The target was a bacterial DUF488 domain-containing protein.

Target sequence: MSRQKTKIELARAYDASAPAGQYRVLIDRIWPRGVKKEELKIDVWKKDLAPSTELRKWFNHDSERWDEFRKRYFEELDGRENEVAELLEASGGKVILLLYGAKDEQHNQAVALKQWIEQNTTSRRNA

Starting binder sequence: MSDNVRAFYLLFMRWGRRAAKNPKYRPEIRRLMRQMARAYRAGDAAEMRRVKREMFRLVRRVEQ

All structures and binding effects here were predicted by computation, not measured.

The first design made four mutations in the binder's first helix: R to W at position 6, A to Y at 7, and L to S at both 10 and 11. R6 had grazed the target, A7 and L10 had rested on its T121, and L11 had nestled among its V84, A85, L88 and W116. For this set, the predicted binding verdict was unfavorable. No reliable bound structure emerged, perhaps because serine was too small and polar for that hydrophobic patch.

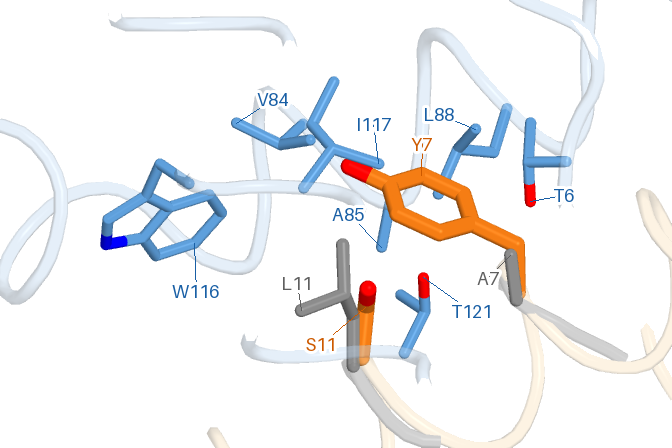
L to S at 11 and A to Y at 7, overlaid on the earlier pose, with old side chains gray, new ones orange, and target residues including L88 and W116 blue. Only one of the repeated predictions is pictured each time, with dashes for its possible hydrogen bonds; the discussion ignores those that don't recur across predictions.

Again from the starting binder came A to L at position 7, F to I at 8 and R to E at 14. A7 had touched target L88, F8 had touched target A85, and R14 had formed salt bridges with target D78 and E81. These mutations likely disfavored complex formation. The binder could not be placed confidently, plausibly because glutamate faced two negative charges.

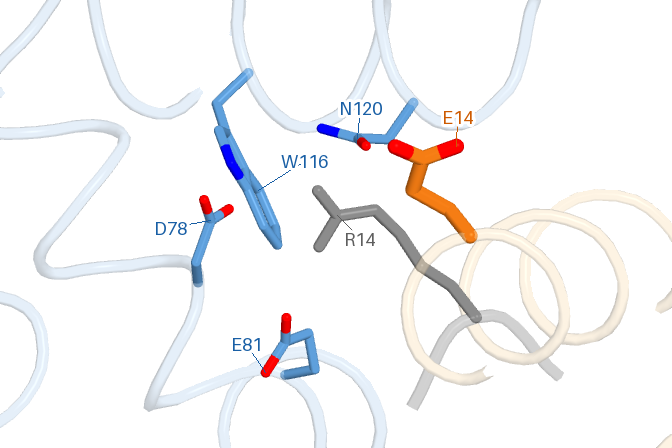
R to E at 14, with target D78, E81, W116 and N120.

Next came N to Y at position 4 and, in the third helix, K to F at 52. N4 had hydrogen-bonded to the target's S91 and K94 backbone, while K52 had paired with its E89. Predicted binding went up, and this became the working design. Y4 lay against target G92 and G93, and F52 against target N82 and E86, suggesting that added packing outweighed the lost polar bonds.

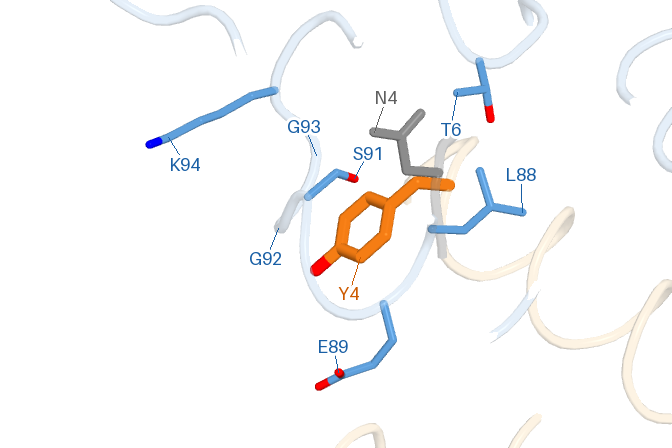
N to Y at 4, with target S91, G92, G93 and K94.

Y to N at position 4, beside those target glycines, was combined with three mutations away from the interface: V to T at 5, A to R at 37 and L to A at 58. The computed verdict was about neutral, so the working design stood. N4 regained its hydrogen bonds. The tie hinted that F52 had mattered more than Y4, though the accompanying mutations blurred the comparison.

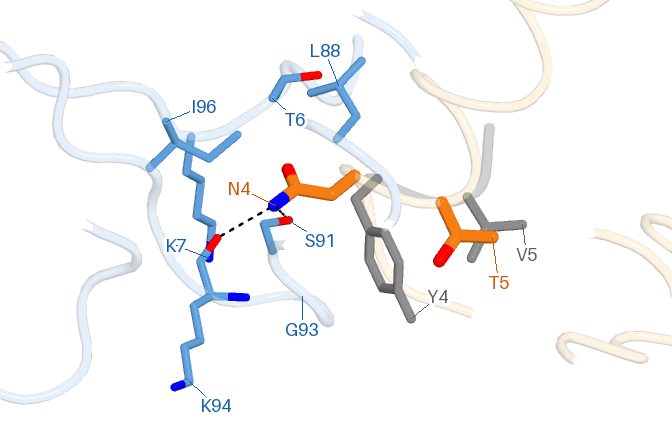
Y to N at 4 and V to T at 5, with target S91, G93 and K94.

Another design changed S to T at position 2, L to I at 10, L to E at 11 and R to Q at 14. S2 had brushed target R3, L10 had met target T121, and L11 and R14 had held the hydrophobic patch and acidic pair. Together, these likely disfavored complex formation strongly. No dependable pose remained, probably reflecting a charge forced onto a greasy surface and the loss of salt bridges.

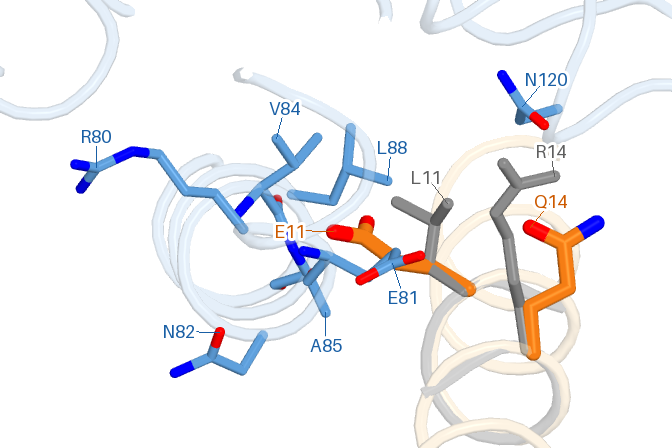
L to E at 11 and R to Q at 14, overlaid near target E81, V84 and L88.

Then came M to Q at position 1, L to F at 10, R to A at 14 and R to L at 49. The old residues had respectively met the target's R3 (faintly), T121, acidic pair and E89. Modelled binding fell sharply, leaving the placement uncertain. Removing two arginines presumably cost much of the attraction to this acidic surface.

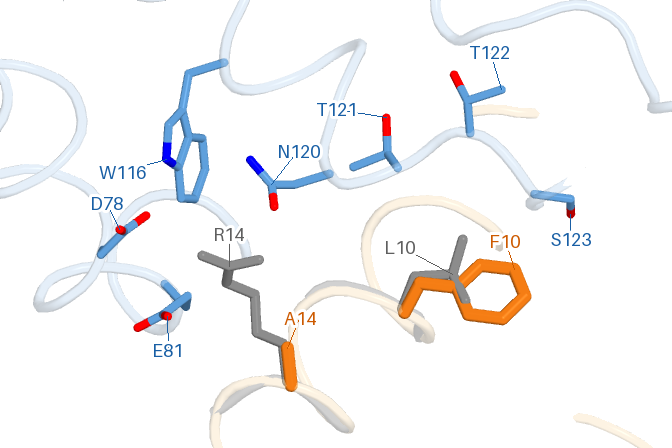
R to A at 14 and L to F at 10, overlaid near target D78, E81 and T121.

W to M at position 15 replaced a ring resting on target N82. With it came Y to F at 40, A to K at 45 and R to K at 61, all outside the interface. The predicted verdict was favorable, and all four were carried forward. M15 touched target E81 as well as N82, and binder F56 regained contact with N82. Flexible methionine may have fitted better, although it was not tested alone.

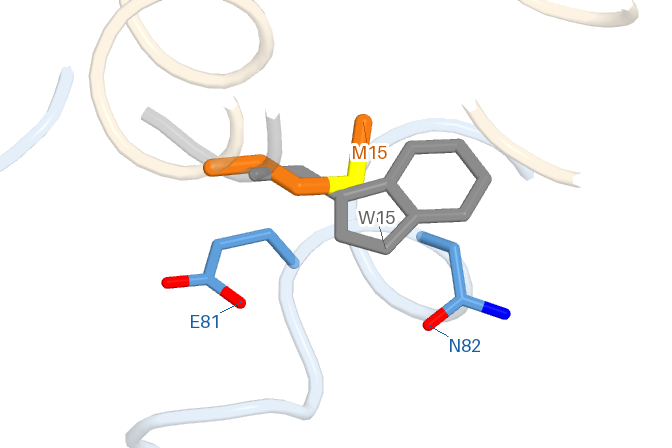
W to M at 15, with target E81 and N82.

The following design changed R to Y at position 6, L to F at 10 and R to K at 14. R6 had sat near the like-charged target R3, L10 had touched target T121 and T122, and R14 had supplemented its salt bridges with a hydrogen bond to target N120. The combination likely disfavored complex formation. Y6 made only glancing contact, while F10 extended to target S123. K14 kept both salt bridges but lost the hydrogen bond and contact with target W116, suggesting that charge was only part of arginine's contribution.

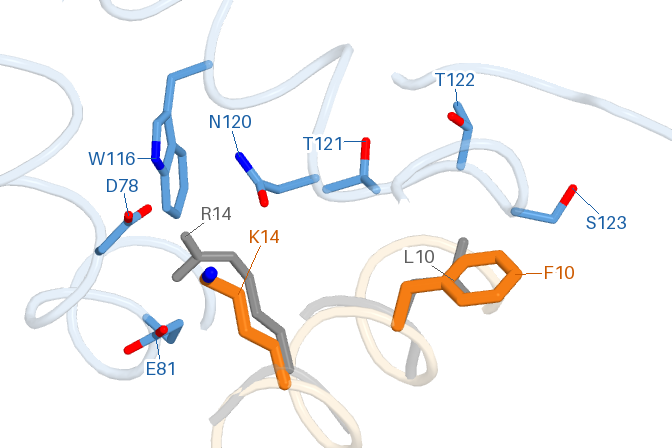
R to K at 14 and L to F at 10, with target D78, E81, N120 and T121.

Y to N at position 4 and M to W at 15 were joined by A to R at 37 and K to A at 45. Only the first two sites had touched the target, at its glycines and at E81 and N82. Expected binding went down. N4 recovered its hydrogen bonds, but W15 missed target E81 and binder F56 left target N82. Since N4 and R37 had been tolerated earlier, suspicion fell on positions 15 and 45.

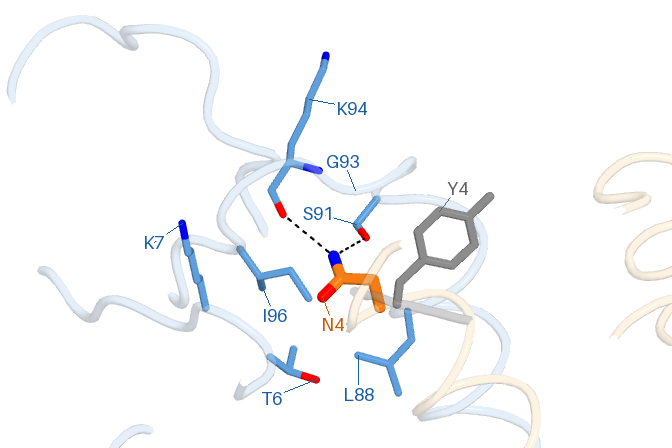
Y to N at 4, with target S91, G93 and K94.

Next were D to E at position 3, R to L at 6, R to E at 41 and F to V at 56. D3 had leaned on target Q4 and K5, R6 had neighbored target R3, and F56 had touched target N82, while R41 had no steady partner. The computed verdict was favorable, making this the working design. E3 and L6 only skimmed the target, V56 kept its contact, and Y4 shifted to reach the target's T6, L88 and K94 backbone. That shift, or relief of charge repulsion, may have helped.

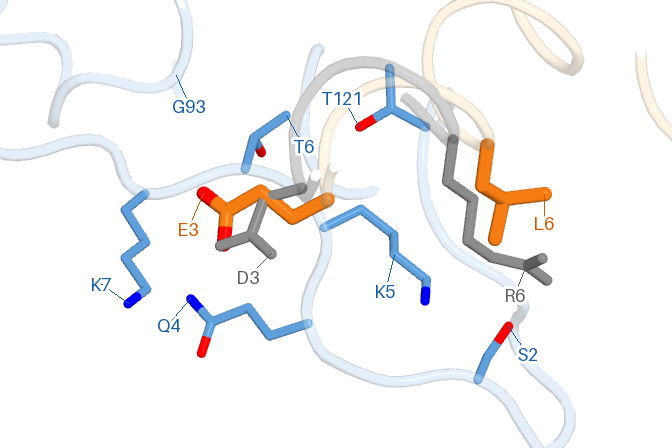
D to E at 3 and R to L at 6, with target Q4, K5 and T121.

Y to M at position 4 altered that newly settled tyrosine, alongside F to Y at 8, on target A85, and R to Q at 18, which had paired with target E81. This trio likely disfavored complex formation by a wide margin. Y8 kept its contact, but M4 and Q18 hardly reached the target. The binder seemed to have loosened at both ends of the helix.

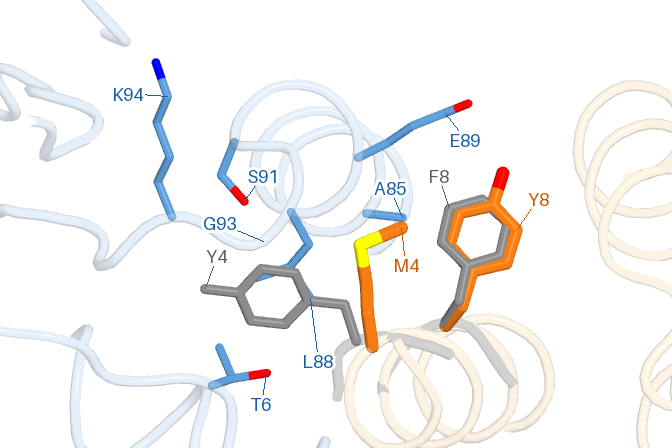
Y to M at 4 and F to Y at 8, with target A85, L88 and G93.

Another design carried Y to Q at position 4, L to I at 6, L to E at 11 and R to K at 18. Y4 had held the target's G93 loop, L6 had grazed its T121, L11 had covered its hydrophobic patch, and R18 had bridged to its E81. Predicted binding dropped steeply, with no trustworthy pose. Burying glutamate at 11 was again a plausible cause.

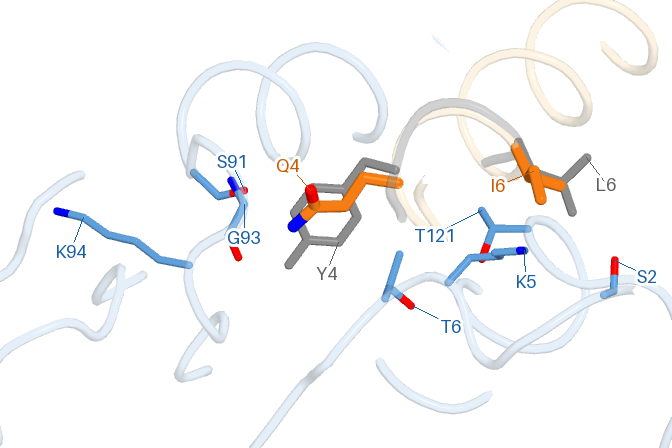
Y to Q at 4 and L to I at 6, overlaid near target T6, G93 and T121.

E to P at position 3, Y to I at 4, A to M at 7 and R to E at 14 came together. E3 and Y4 had lain by target T6 and G93, A7 on target T121, and R14 on the acidic pair. The modelled verdict was strongly unfavorable. No clear pose formed, and charge reversal at 14 offered the simplest explanation, possibly compounded by crowding at 7.

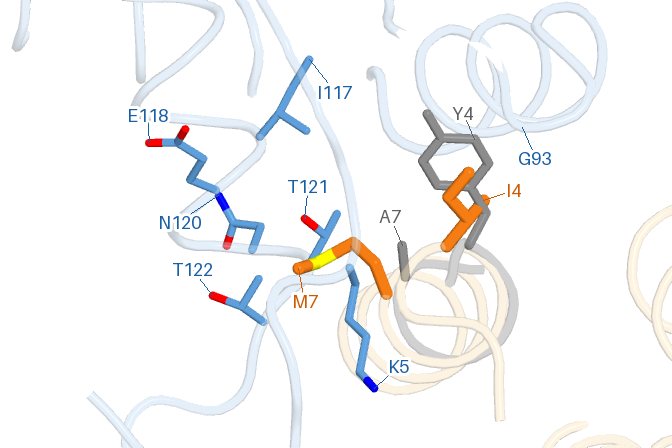
Y to I at 4 and A to M at 7, overlaid near target G93, N120 and T121.

Three of those sites, with the same target partners, then received Y to T at position 4, A to N at 7 and R to N at 14. These likely disfavored complex formation heavily, and the binding geometry was unresolved. Short, neutral asparagine presumably could not replace arginine's reach and charge.

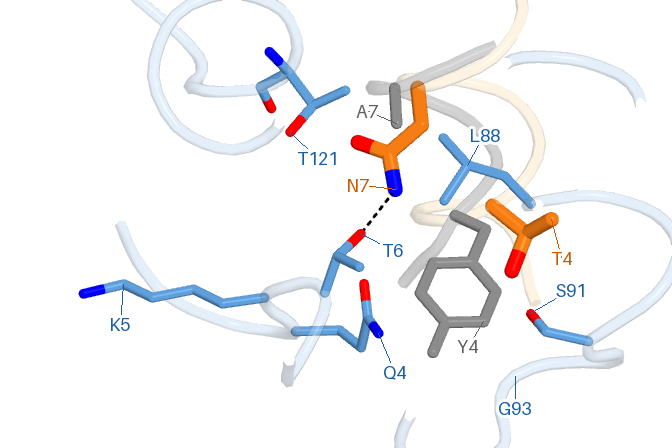
Y to T at 4 and A to N at 7, with target L88, G93 and T121.

Y to Q at position 4, M to W at 15 and F to I at 52 replaced side chains resting on the target's G93 loop, its E81, and its N82 and A85, respectively. Computed binding went far down, without a convincing pose. Losing two aromatic rings may have removed too much packing, and tryptophan may have added to the cost.

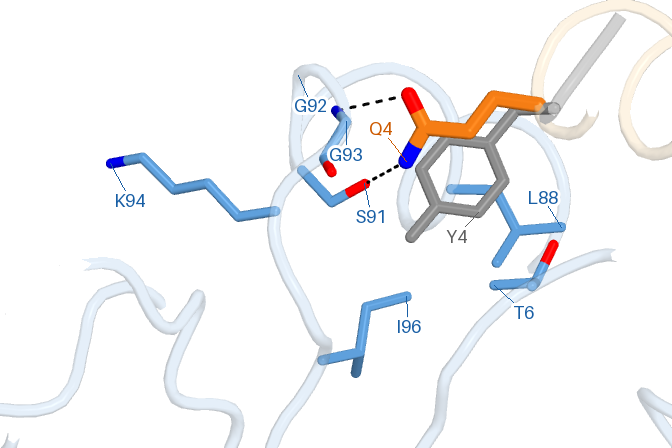
Y to Q at 4, with target T6, L88, G93 and K94.

Next came E to Y at position 3, F to L at 8 and R to Y at 14. E3 had brushed target Q4, F8 had covered target A85, and R14 had engaged target D78, E81 and N120. The predicted verdict was deeply unfavorable. New contacts could not be assigned, but tyrosine's inability to form salt bridges was a likely factor.

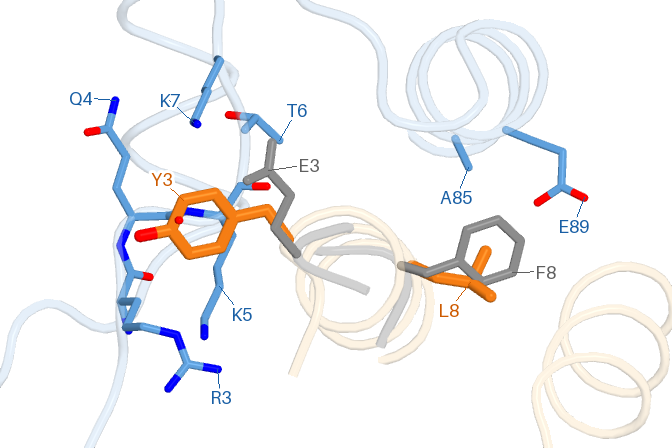
E to Y at 3 and F to L at 8, overlaid near target Q4, K5 and A85.

E to D at position 3 and Y to N at 4, both near target T6 and G93, accompanied L to F at 58, outside the interface. They likely left complex formation about unaffected, and were not kept. D3 touched the target lightly, while N4 rested on target L88 and hydrogen-bonded to its backbone, perhaps compensating for the missing ring.

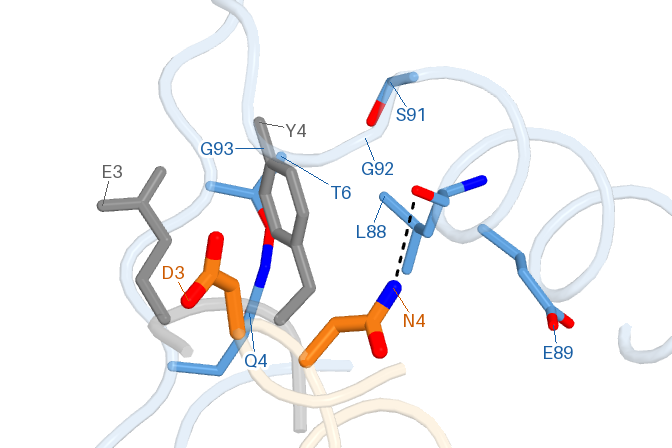
Y to N at 4 and E to D at 3, with target Q4, L88 and G93.

Then came S to D at position 2, L to R at 6 and F to T at 12. Of these sites, only L6 had even grazed the target, at T121. Predicted binding rose, and this became the working design. R6 hydrogen-bonded to target S123, T12 brushed target A85, and D2 stayed free. Binder Y4 traded its hydrogen bond and some packing for contacts with target E89 and G92, while A7 regained target L88. Since an earlier gain had removed R6, the benefit may have depended on the helix settling differently.

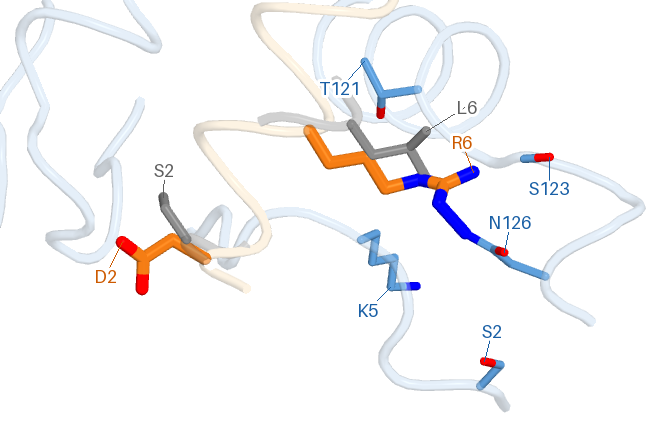
L to R at 6 and S to D at 2, with target K5, T121 and S123.

A to G at position 19, R to A at 31 and E to M at 63 changed one residue in each helix, none in steady contact with the target. The computed verdict was strongly unfavorable, with no reliable pose. The contacts did not explain this, though the binder's own fold may have suffered.

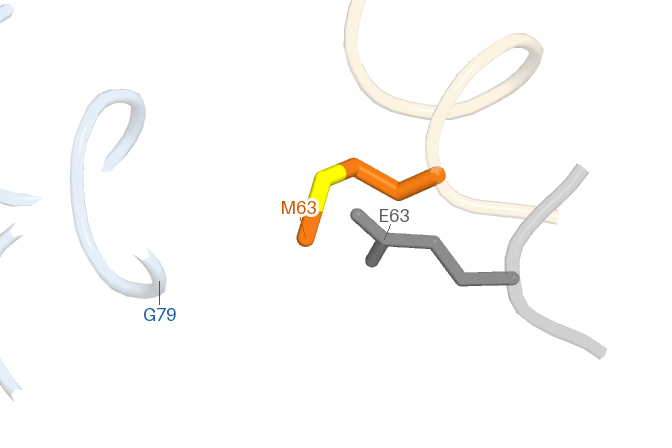
E to M at 63, with target G79.

The best design was therefore the one that added D2, R6 and T12, and it was predicted to bind far better than the start. It also carried E3, Y4, M15, F40, E41, K45, F52, V56 and K61 from earlier rounds.

Final binder sequence: MDEYVRAFYLLTMRMGRRAAKNPKYRPEIRRLMRQMARAFEAGDKAEMRRVFREMVRLVRKVEQ

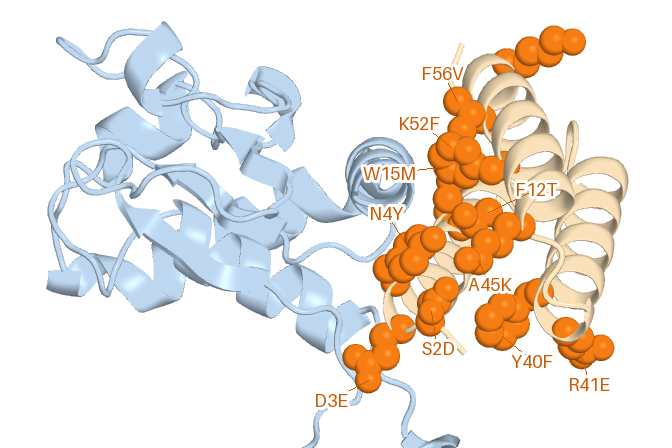
The final complex, with the target pale blue, the binder pale orange, and side chains that differ from the start as orange spheres.

The predictions favored a binder whose first helix carried most of the interface. That meant leucine at 11 on the target's V84, A85, L88 and W116, flanked by small A7 and hydrophobic F8 and L10. They favored arginine at 14 for target D78, E81 and N120, supported by arginines at 18 and 49 for target E81 and E89. Methionine at 15 and phenylalanine at 52 appeared to suit the surface around target N82, while position 4 accepted tyrosine or asparagine.

The models argued against polar or acidic residues at 11, any tested replacement for arginine at 14, even lysine, and assuming that positions outside the interface were free to change. Because every design combined mutations, these preferences remained inferences from recurring patterns.